# A helical minibinder against ribosomal protein uL13

The starting design is a 91-residue minibinder that lays its first and third helices against large ribosomal subunit protein uL13 from Picrophilus torridus.

Target sequence: MIYIDASNHIYGRLSSYVAKKLLNGESITIVNASKVVITGRKEFIIDKFNNLRNTGSIRKGPYYPKTADRILKRSIGDMLPKKKTHGMEALKRCMVYANVPKSLENKNFERIESAMNKKVTGFITLGEISKILGETYE

Starting binder sequence: GDEEKEEMREVLEERMSLVKDVLKIIAEDEDKFKATPEQKKELKELQEELKWIQDEYKKNYKSKKKLKELMKYMRKLFKKFLDFIMDIKKN

Structure prediction before any mutation:
């Protein structure tokens, strides 16, 4: 079992790494999927989105963006051979959590250096997308 | 150079994948989002525009000129995508 803390990992690179490991027979648990990043430049940020980040319409307490884990798991699954039992069974060995569940708080989580975001530029996280969708969804 | 092309490919592939995945989730849960007819039309238009970008990418990923053009289209699509998800709210 491989335990990955997905914080500050690049969406596509992490998904590709995980898919490869699953195809090799590994079982993977991913936490902090809400902190996975989409790299980008400031021209992707519209004024309305910045207002949501910066204004006082902020919920107190922990936010559990269920959509963030669905987004990441779908990305991993799309990189697996869908027509083969091997691909479908590989995805079943992958568990994705938006945050860190209490049952996993004392696990030793790995970070995947090749998938880490090293840029300081403006970007968006899966958690931010999920928060928008969660407020609409729930 | 070759590094610039590879960087553009990575950005394009990541953005295409993200937009596809999120729009699919919204489409699967369309009733829960209570989308207006205009929002349902916009969802379809975003998916069609994404499909066009994906198809052009498959044909042209080796061309620096075409990658630069696709980057411009993807930036526009991504802005439309963010605006769309911010407007599609639960009633």
């Amino acid at each position: 079992m491989i335990y990955i803390d997905a914080s500050n990992h690049i969406y596509g690179r992490l998904s590709s790494y995980v898919a490869k490991k699953l195809l090799n027979g590994e079982s993977i648990t991913i936490v902090n999927a809400s902190k996975v990043v989409i790299t980008g430049r400031k021209e992707f940020i519209i004024d309305k989105f910045n207002n949501l980040r910066n204004t006082g319409s902020i919920r107190k307490g922990p936010y559990y963006p269920k959509t963030a884990d669905r987004i990441l798991k779908r990305s991993i699954g799309d990189m697996l051979p869908k027509k083969k039992t091997h691909g479908m069974e590989a995805l079943k060995r992958c568990m994705v959590y938006a945050n860190v569940p209490k049952s996993l708080e004392n696990k030793n989580f790995e970070r995947i250096e090749s998938a880490m975001n090293k840029k300081v530029t403006g970007f968006i996280t899966l958690g931010e997308i999920s928060k928008i969708l969660g407020e609409t969804y729930e | 150079g070759d590094e610039e092309k590879e960087e553009m490919r990575e950005v394009l592939e990541e953005r295409m994948s993200l937009v596809k995945d999120v729009l699919k989730i919204i489409a699967e849960d369309e009733d829960k989002f209570k989308a207006t007819p205009e929002q349902k039309k916009e969802l379809k238009e975003l998916q069609e525009e994404l499909k066009w970008i994906q198809d052009e990418y498959k044909k042209n990923y080796k061309s620096k000129k075409k990658l630069k053009e696709l980057m411009k289209y993807m930036r526009k699509l991504f802005k439309k995508f963010l605006d769309f998800i911010m407007d599609i709210k639960k009633n």

Helix 1 runs from the target's Tyr11 and Ile38 toward Leu133, flanked by salt bridges to Arg13, Arg70, Arg74 and Asp78. Helix 3 covers the target's Phe44 and Ile132. All structures and binding effects here come from computation rather than experiment.

Each design mutates the best binder so far, called the parent. Mutated residues belong to the binder, and the partners they touch belong to the target.

## Arg15→Lys and Leu82→His

Arg15 rests against Ile38 and Phe44 and hydrogen-bonds to the Thr39 backbone, while Leu82 grazes Phe44, Ile46 and Ile124. The pair is predicted to impair binding. No reliable placement emerges, but lysine may lack arginine's hydrogen-bonding reach, and histidine may be too polar here.

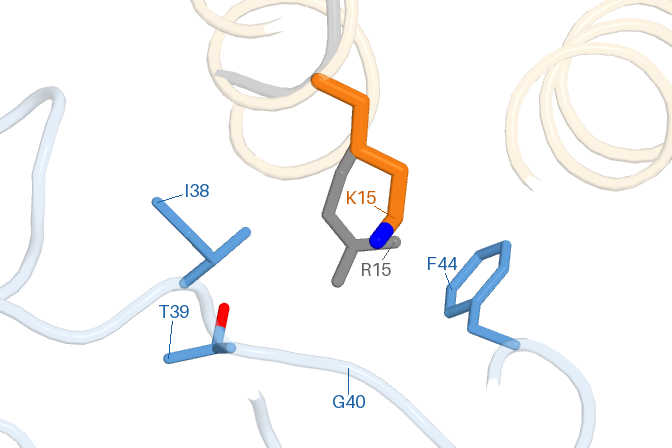
Arg15→Lys overlaid on the parent's pose near Ile38 and Thr39, with the old side chain gray, the new one orange and target residues blue. Only one of the repeated predictions is pictured each time, with dashes for its possible hydrogen bonds; only those that persist from model to model count as bonds in the text.

## Glu14→Met, Leu18→Trp and Lys90→Tyr

Glu14 and Leu18 both lie against Tyr11 and Ile38, with Leu18 also reaching Ile129. Lys90 brushes Thr136. Together the mutations are predicted to impair binding. The pose becomes uncertain, perhaps because tryptophan is too bulky for this site.

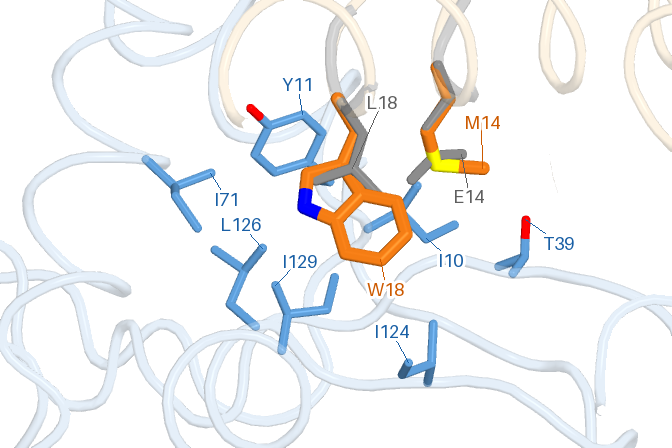
Leu18→Trp and Glu14→Met overlaid on the parent's pose near Tyr11 and Ile129.

## Asp21→Ser and Lys89→Glu

Asp21 hydrogen-bonds to Tyr11 and touches Arg74, close to the like-charged Asp78. Lys89 leans on Thr136. The prediction is impaired binding, with no dependable pose. Serine may fall short of Tyr11, and glutamate may be unwelcome at the target's acidic C-terminal end.

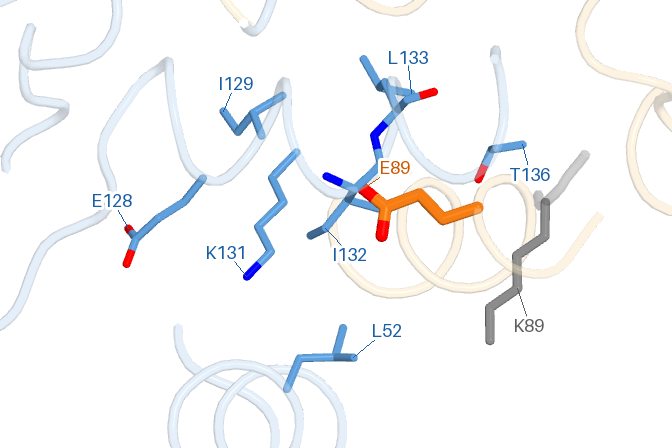
Lys89→Glu overlaid on the parent's pose near Ile132 and Thr136.

## Glu14→His, Asp87→Trp and Lys90→Arg

Glu14 contacts Tyr11 and Ile38, Asp87 forms a salt bridge with Lys48, and Lys90 skims Thr136. This combination is predicted to impair binding. Its placement is unresolved, though removing two acids could weaken attraction to the target's basic patches.

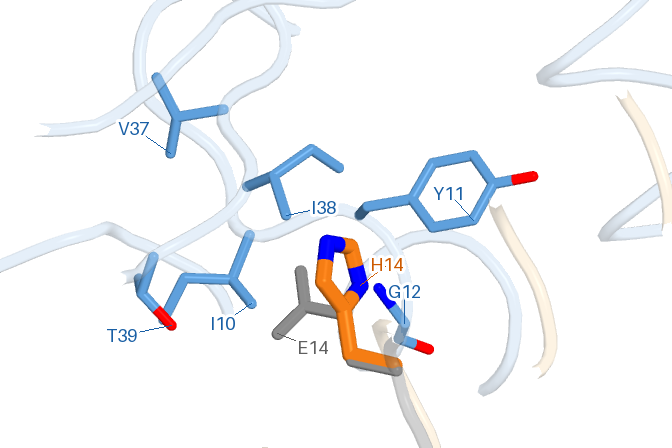
Glu14→His overlaid on the parent's pose near Tyr11 and Ile38.

## Glu10→Asp, Asp29→Trp and Met86→Ala

Glu10 pairs with Arg13 and Asp29 with Arg70, while Met86 nestles among Lys48, Phe49, Leu52 and Ile132. These mutations are also predicted to impair binding, leaving the pose in doubt. Each could contribute, since they shorten one acid, remove another and give up hydrophobic bulk.

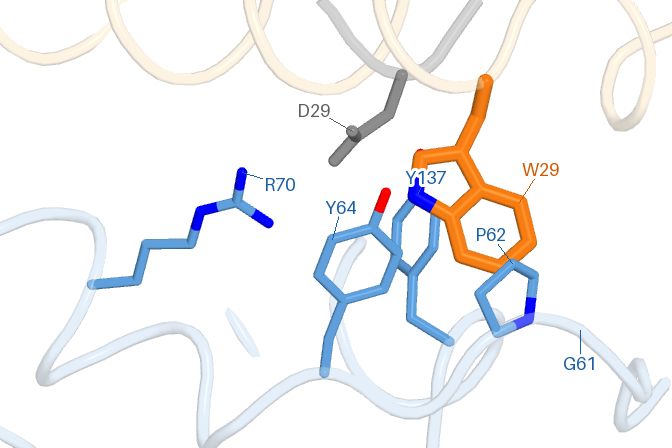
Asp29→Trp with the target's Tyr64, Arg70 and Tyr137.

## Leu18→Val and Lys89→Arg

Leu18 sits against Tyr11, Ile38 and Ile129, and Lys89 against Thr136. This design is predicted to improve binding greatly and becomes the parent.

The binder shifts. Val18 keeps Tyr11 and Ile38 but leaves Ile129, while Arg89 meets Phe49 and hydrogen-bonds to the Ile132 backbone. Binder Val11 now touches Gly40, and Glu14 gains Ile10 and a hydrogen bond to the Gly12 backbone. Some contacts disappear, including binder Glu28's salt bridge to Arg70. The new backbone hydrogen bonds may seat the binder better, but neither mutation can be credited alone.

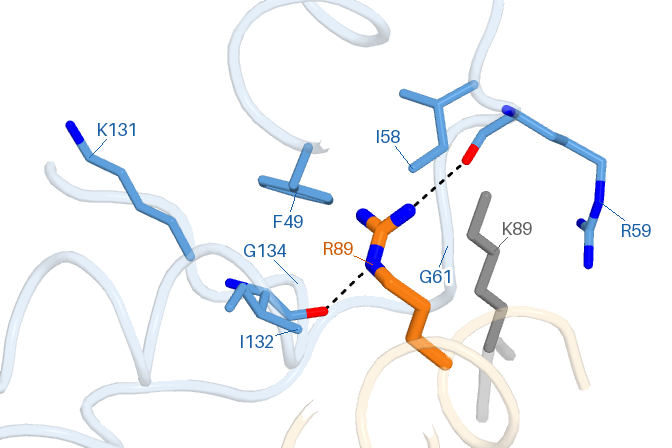
Lys89→Arg with the target's Phe49 and Ile132.

## Glu10→Asp, Phe78→Leu and Asn91→Asp

In the new parent, Glu10 still pairs with Arg13, Phe78 lies against Glu43 and Ile124, and Asn91 grazes Pro62. Binding is predicted to be severely impaired, and no trustworthy pose remains. Aspartate may reach Arg13 poorly, and leucine may cover less surface than the ring.

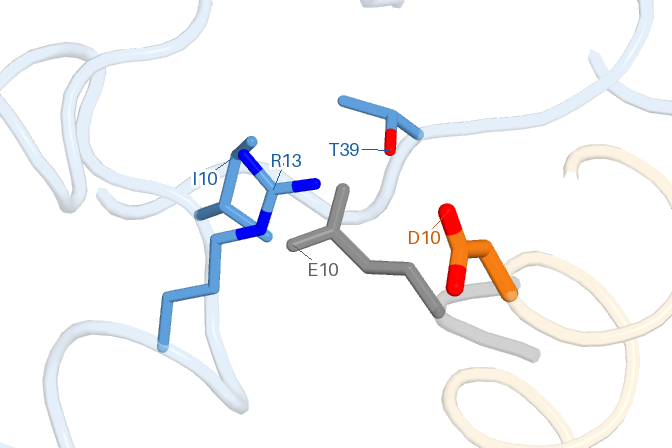
Glu10→Asp with the target's Ile10, Arg13 and Thr39.

## Val18→Glu and Ile88→Ala

Val18 contacts Tyr11 and Ile38, whereas Ile88 only skims Tyr64 and Leu133. The two mutations are predicted to impair binding sharply. The placement is uncertain, but burying a charge on a hydrophobic patch is a plausible cost.

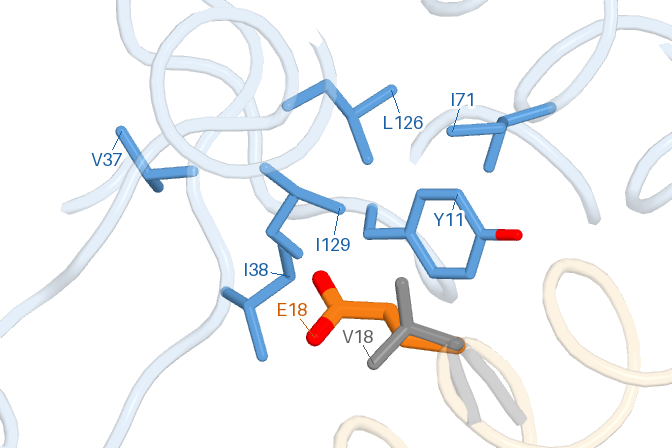
Val18→Glu overlaid on the parent's pose near Tyr11 and Ile38.

## Glu10→Lys, Glu14→Asp and Phe78→Leu

Glu10 pairs with Arg13, Glu14 hydrogen-bonds to the backbone of Tyr11 and Gly12, and Phe78 touches Glu43 and Ile124. Here the mutations are predicted to impair binding heavily, with no settled pose. Lysine could repel Arg13, although both smaller side chains may also lose contacts.

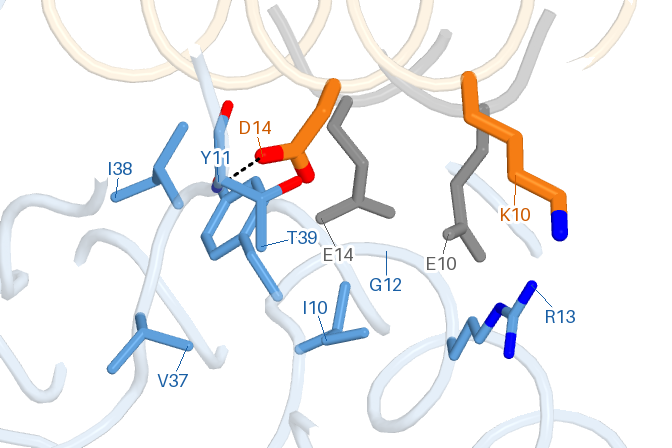
Glu14→Asp and Glu10→Lys with the target's Tyr11, Gly12 and Arg13.

## Glu10→Lys and Leu82→Ile

Glu10 supplies the bridge to Arg13, and Leu82 now rests on Glu43, Ile45 and Ile46. The design is predicted to impair binding markedly.

Lys10 puts a positive charge beside Arg13, and Ile82 retains only Ile45. Despite added packing elsewhere, binder Glu14 and Arg15 lose their hydrogen bonds to the Tyr11 and Thr39 backbones. Repulsion may loosen this end of helix 1, though Ile82 could share the blame.

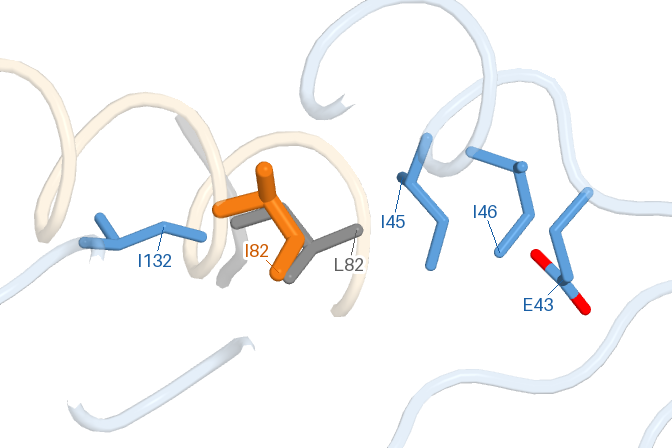
Leu82→Ile with the target's Glu43, Ile45 and Ile46.

## Arg15→Met and Val18→Thr

Arg15 now hydrogen-bonds to the backbone of Thr39, Gly40 and Arg41 and forms a salt bridge with Glu43. Val18 touches Tyr11 and Ile38. The predicted result is greatly impaired binding and an unreliable pose. Methionine cannot donate those hydrogen bonds, and threonine brings a hydroxyl to a hydrophobic site, so both may hurt.

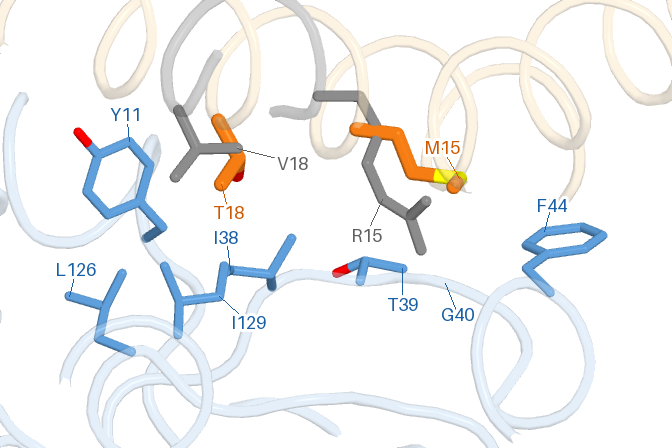
Arg15→Met and Val18→Thr with the target's Tyr11, Ile38, Thr39 and Gly40.

## Phe33→Trp and Lys90→Arg

Phe33 leans on Tyr64, and Lys90 brushes Arg59. This pair is predicted to impair binding. Trp33 adds Pro62, Arg90 grazes Gly61, and the binder's tail gains contacts with the same stretch. Binder Arg15, however, loses its hydrogen bond to Gly40. The contacts do not clearly explain the decline.

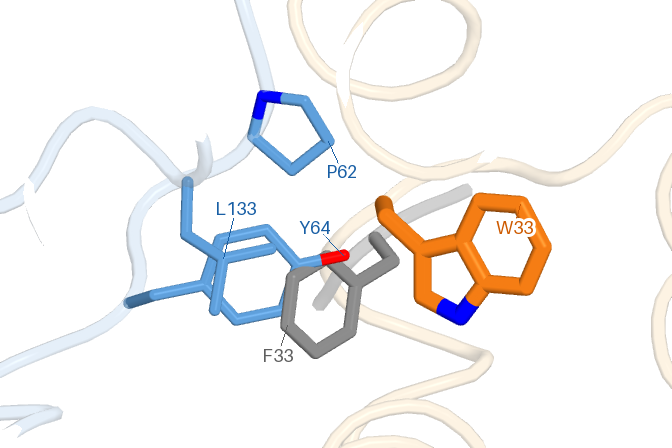
Phe33→Trp with the target's Pro62, Tyr64 and Leu133.

## Ile26→Glu, Phe33→Trp and Leu82→Phe

Ile26 touches Leu133, Phe33 touches Tyr64, and Leu82 sits by Glu43, Ile45 and Ile46. The trio is predicted to impair binding severely. No convincing pose is found; a charge against Leu133 or crowding by the larger side chains could be responsible.

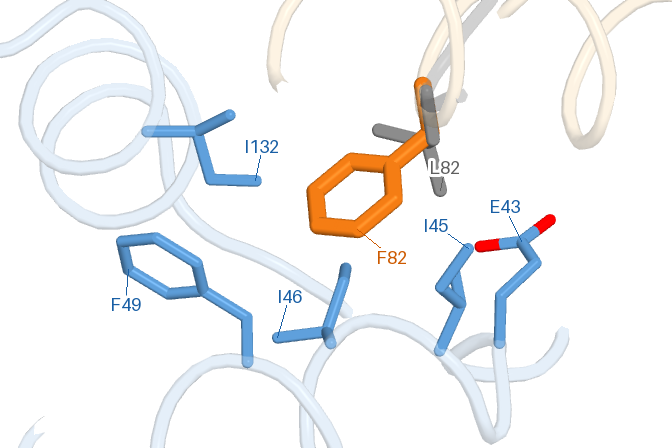
Leu82→Phe overlaid on the parent's pose near Ile45, Ile46 and Phe49.

## Leu82→Tyr and Asp83→Glu

Leu82 contacts Glu43, Ile45 and Ile46, while Asp83 just reaches Ile45. These mutations are predicted to impair binding by a wide margin.

Tyr82 moves to Lys48, Phe49 and Ile132, hydrogen-bonding to the Lys48 backbone, and Glu83 finds no lasting partner. Meanwhile binder Glu14 loses its hydrogen bond to Tyr11, and Arg15 loses those to Thr39 and Gly40. The ring may win local contacts at the expense of seating helix 1.

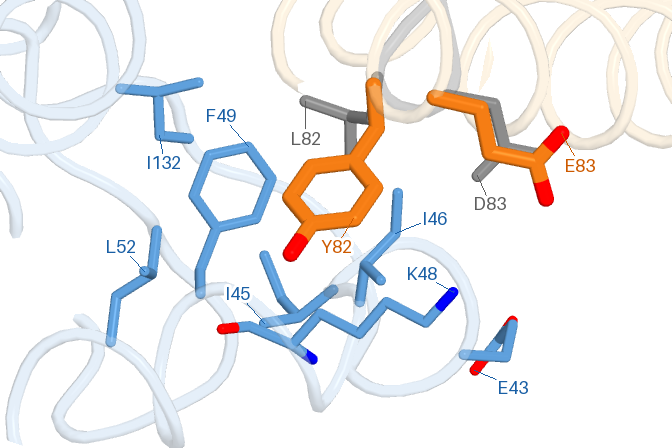
Leu82→Tyr and Asp83→Glu with the target's Ile45, Lys48, Phe49 and Ile132.

## Lys24→Glu, Phe33→Leu and Ile85→Leu

Lys24 lies against the like-charged Arg74 and near the target's Lys82. Phe33 touches Tyr64, and Ile85 covers Ile132 and Leu133. The design is predicted to improve binding, and all three mutations carry forward into the new parent.

Glu24 forms a salt bridge with Arg74, albeit near Asp78. Leu33 settles on Thr136 and Tyr137, Leu85 keeps the same partners, and binder Ile25 gains Arg74. Turning repulsion into attraction is an appealing explanation, but its contribution is not isolated.

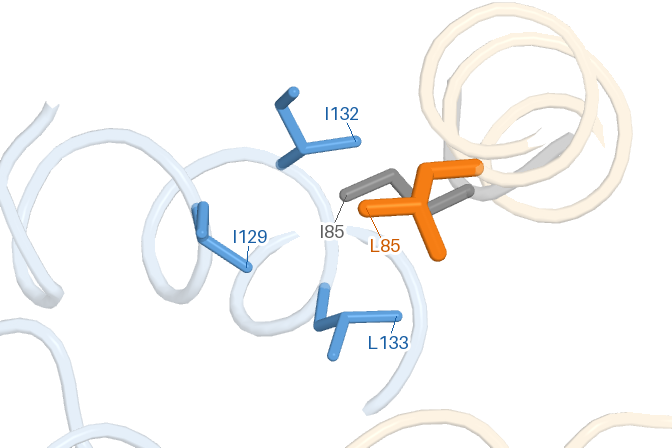
Ile85→Leu with the target's Ile129, Ile132 and Leu133.

## Glu14→Asn, Ser17→Gly and Val18→Leu

All three original residues touch Tyr11. Glu14 also contacts Ile10 and hydrogen-bonds to the Tyr11 and Gly12 backbone, while Val18 reaches Ile38. Predicted binding is essentially unchanged, so the parent stays.

Asn14 keeps only the Gly12 hydrogen bond, Gly17 nearly loses Tyr11, and Leu18 regains Ile129. Gains and losses may cancel, and the result cautions against treating valine as essential at position 18.

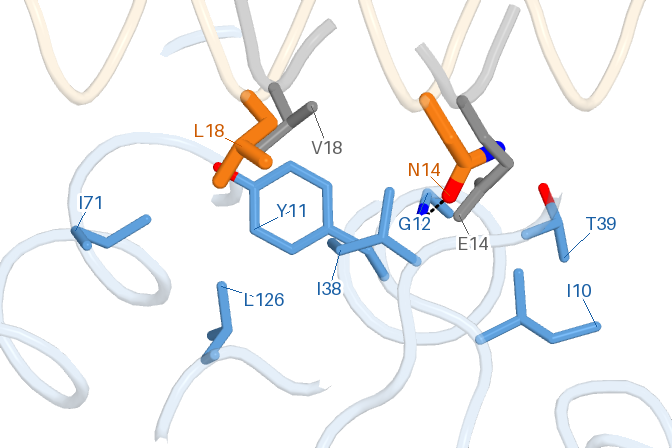
Glu14→Asn and Val18→Leu with the target's Tyr11, Gly12 and Ile38.

## What this target wants from a binder

The best design carries Leu18→Val, Lys24→Glu, Phe33→Leu, Ile85→Leu and Lys89→Arg. It is predicted to bind far better than the start, with a confidently modelled interface.

Final binder sequence: GDEEKEEMREVLEERMSVVKDVLEIIAEDEDKLKATPEQKKELKELQEELKWIQDEYKKNYKSKKKLKELMKYMRKLFKKFLDFLMDIRKN

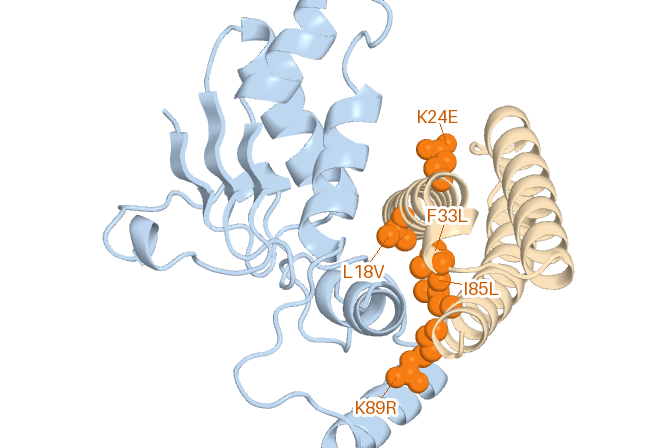
The final complex, with the target pale blue, the binder pale orange and side chains that differ from the start as orange spheres.

Because mutations came in groups, single-position preferences remain inferences. On binder helix 1, the predictions favor Glu10 facing target Arg13, a hydrogen-bond acceptor at 14 for the Gly12 backbone, and Arg15 for the Thr39–Arg41 loop. Position 18 suits valine or leucine against Tyr11 and Ile38. Further along, they favor Asp21 for Tyr11, acids at 24, 28 and 29 for Arg74 and Arg70, and aliphatic residues at 26 and 33 for Leu133 and Tyr137.

On helix 3, they favor Phe78 against target Ile124, Leu82 against Ile45, and Leu85 and Met86 around Ile132. Arg89 completes the final interface with a salt bridge to Glu135.

The predictions discourage a positive charge facing Arg13, polar residues on the hydrophobic patches, tryptophan at binder positions 18 or 33, and rings at 82. Extra local contacts appear to be a poor trade when they cost helix 1 its hydrogen bonds to the target's backbone.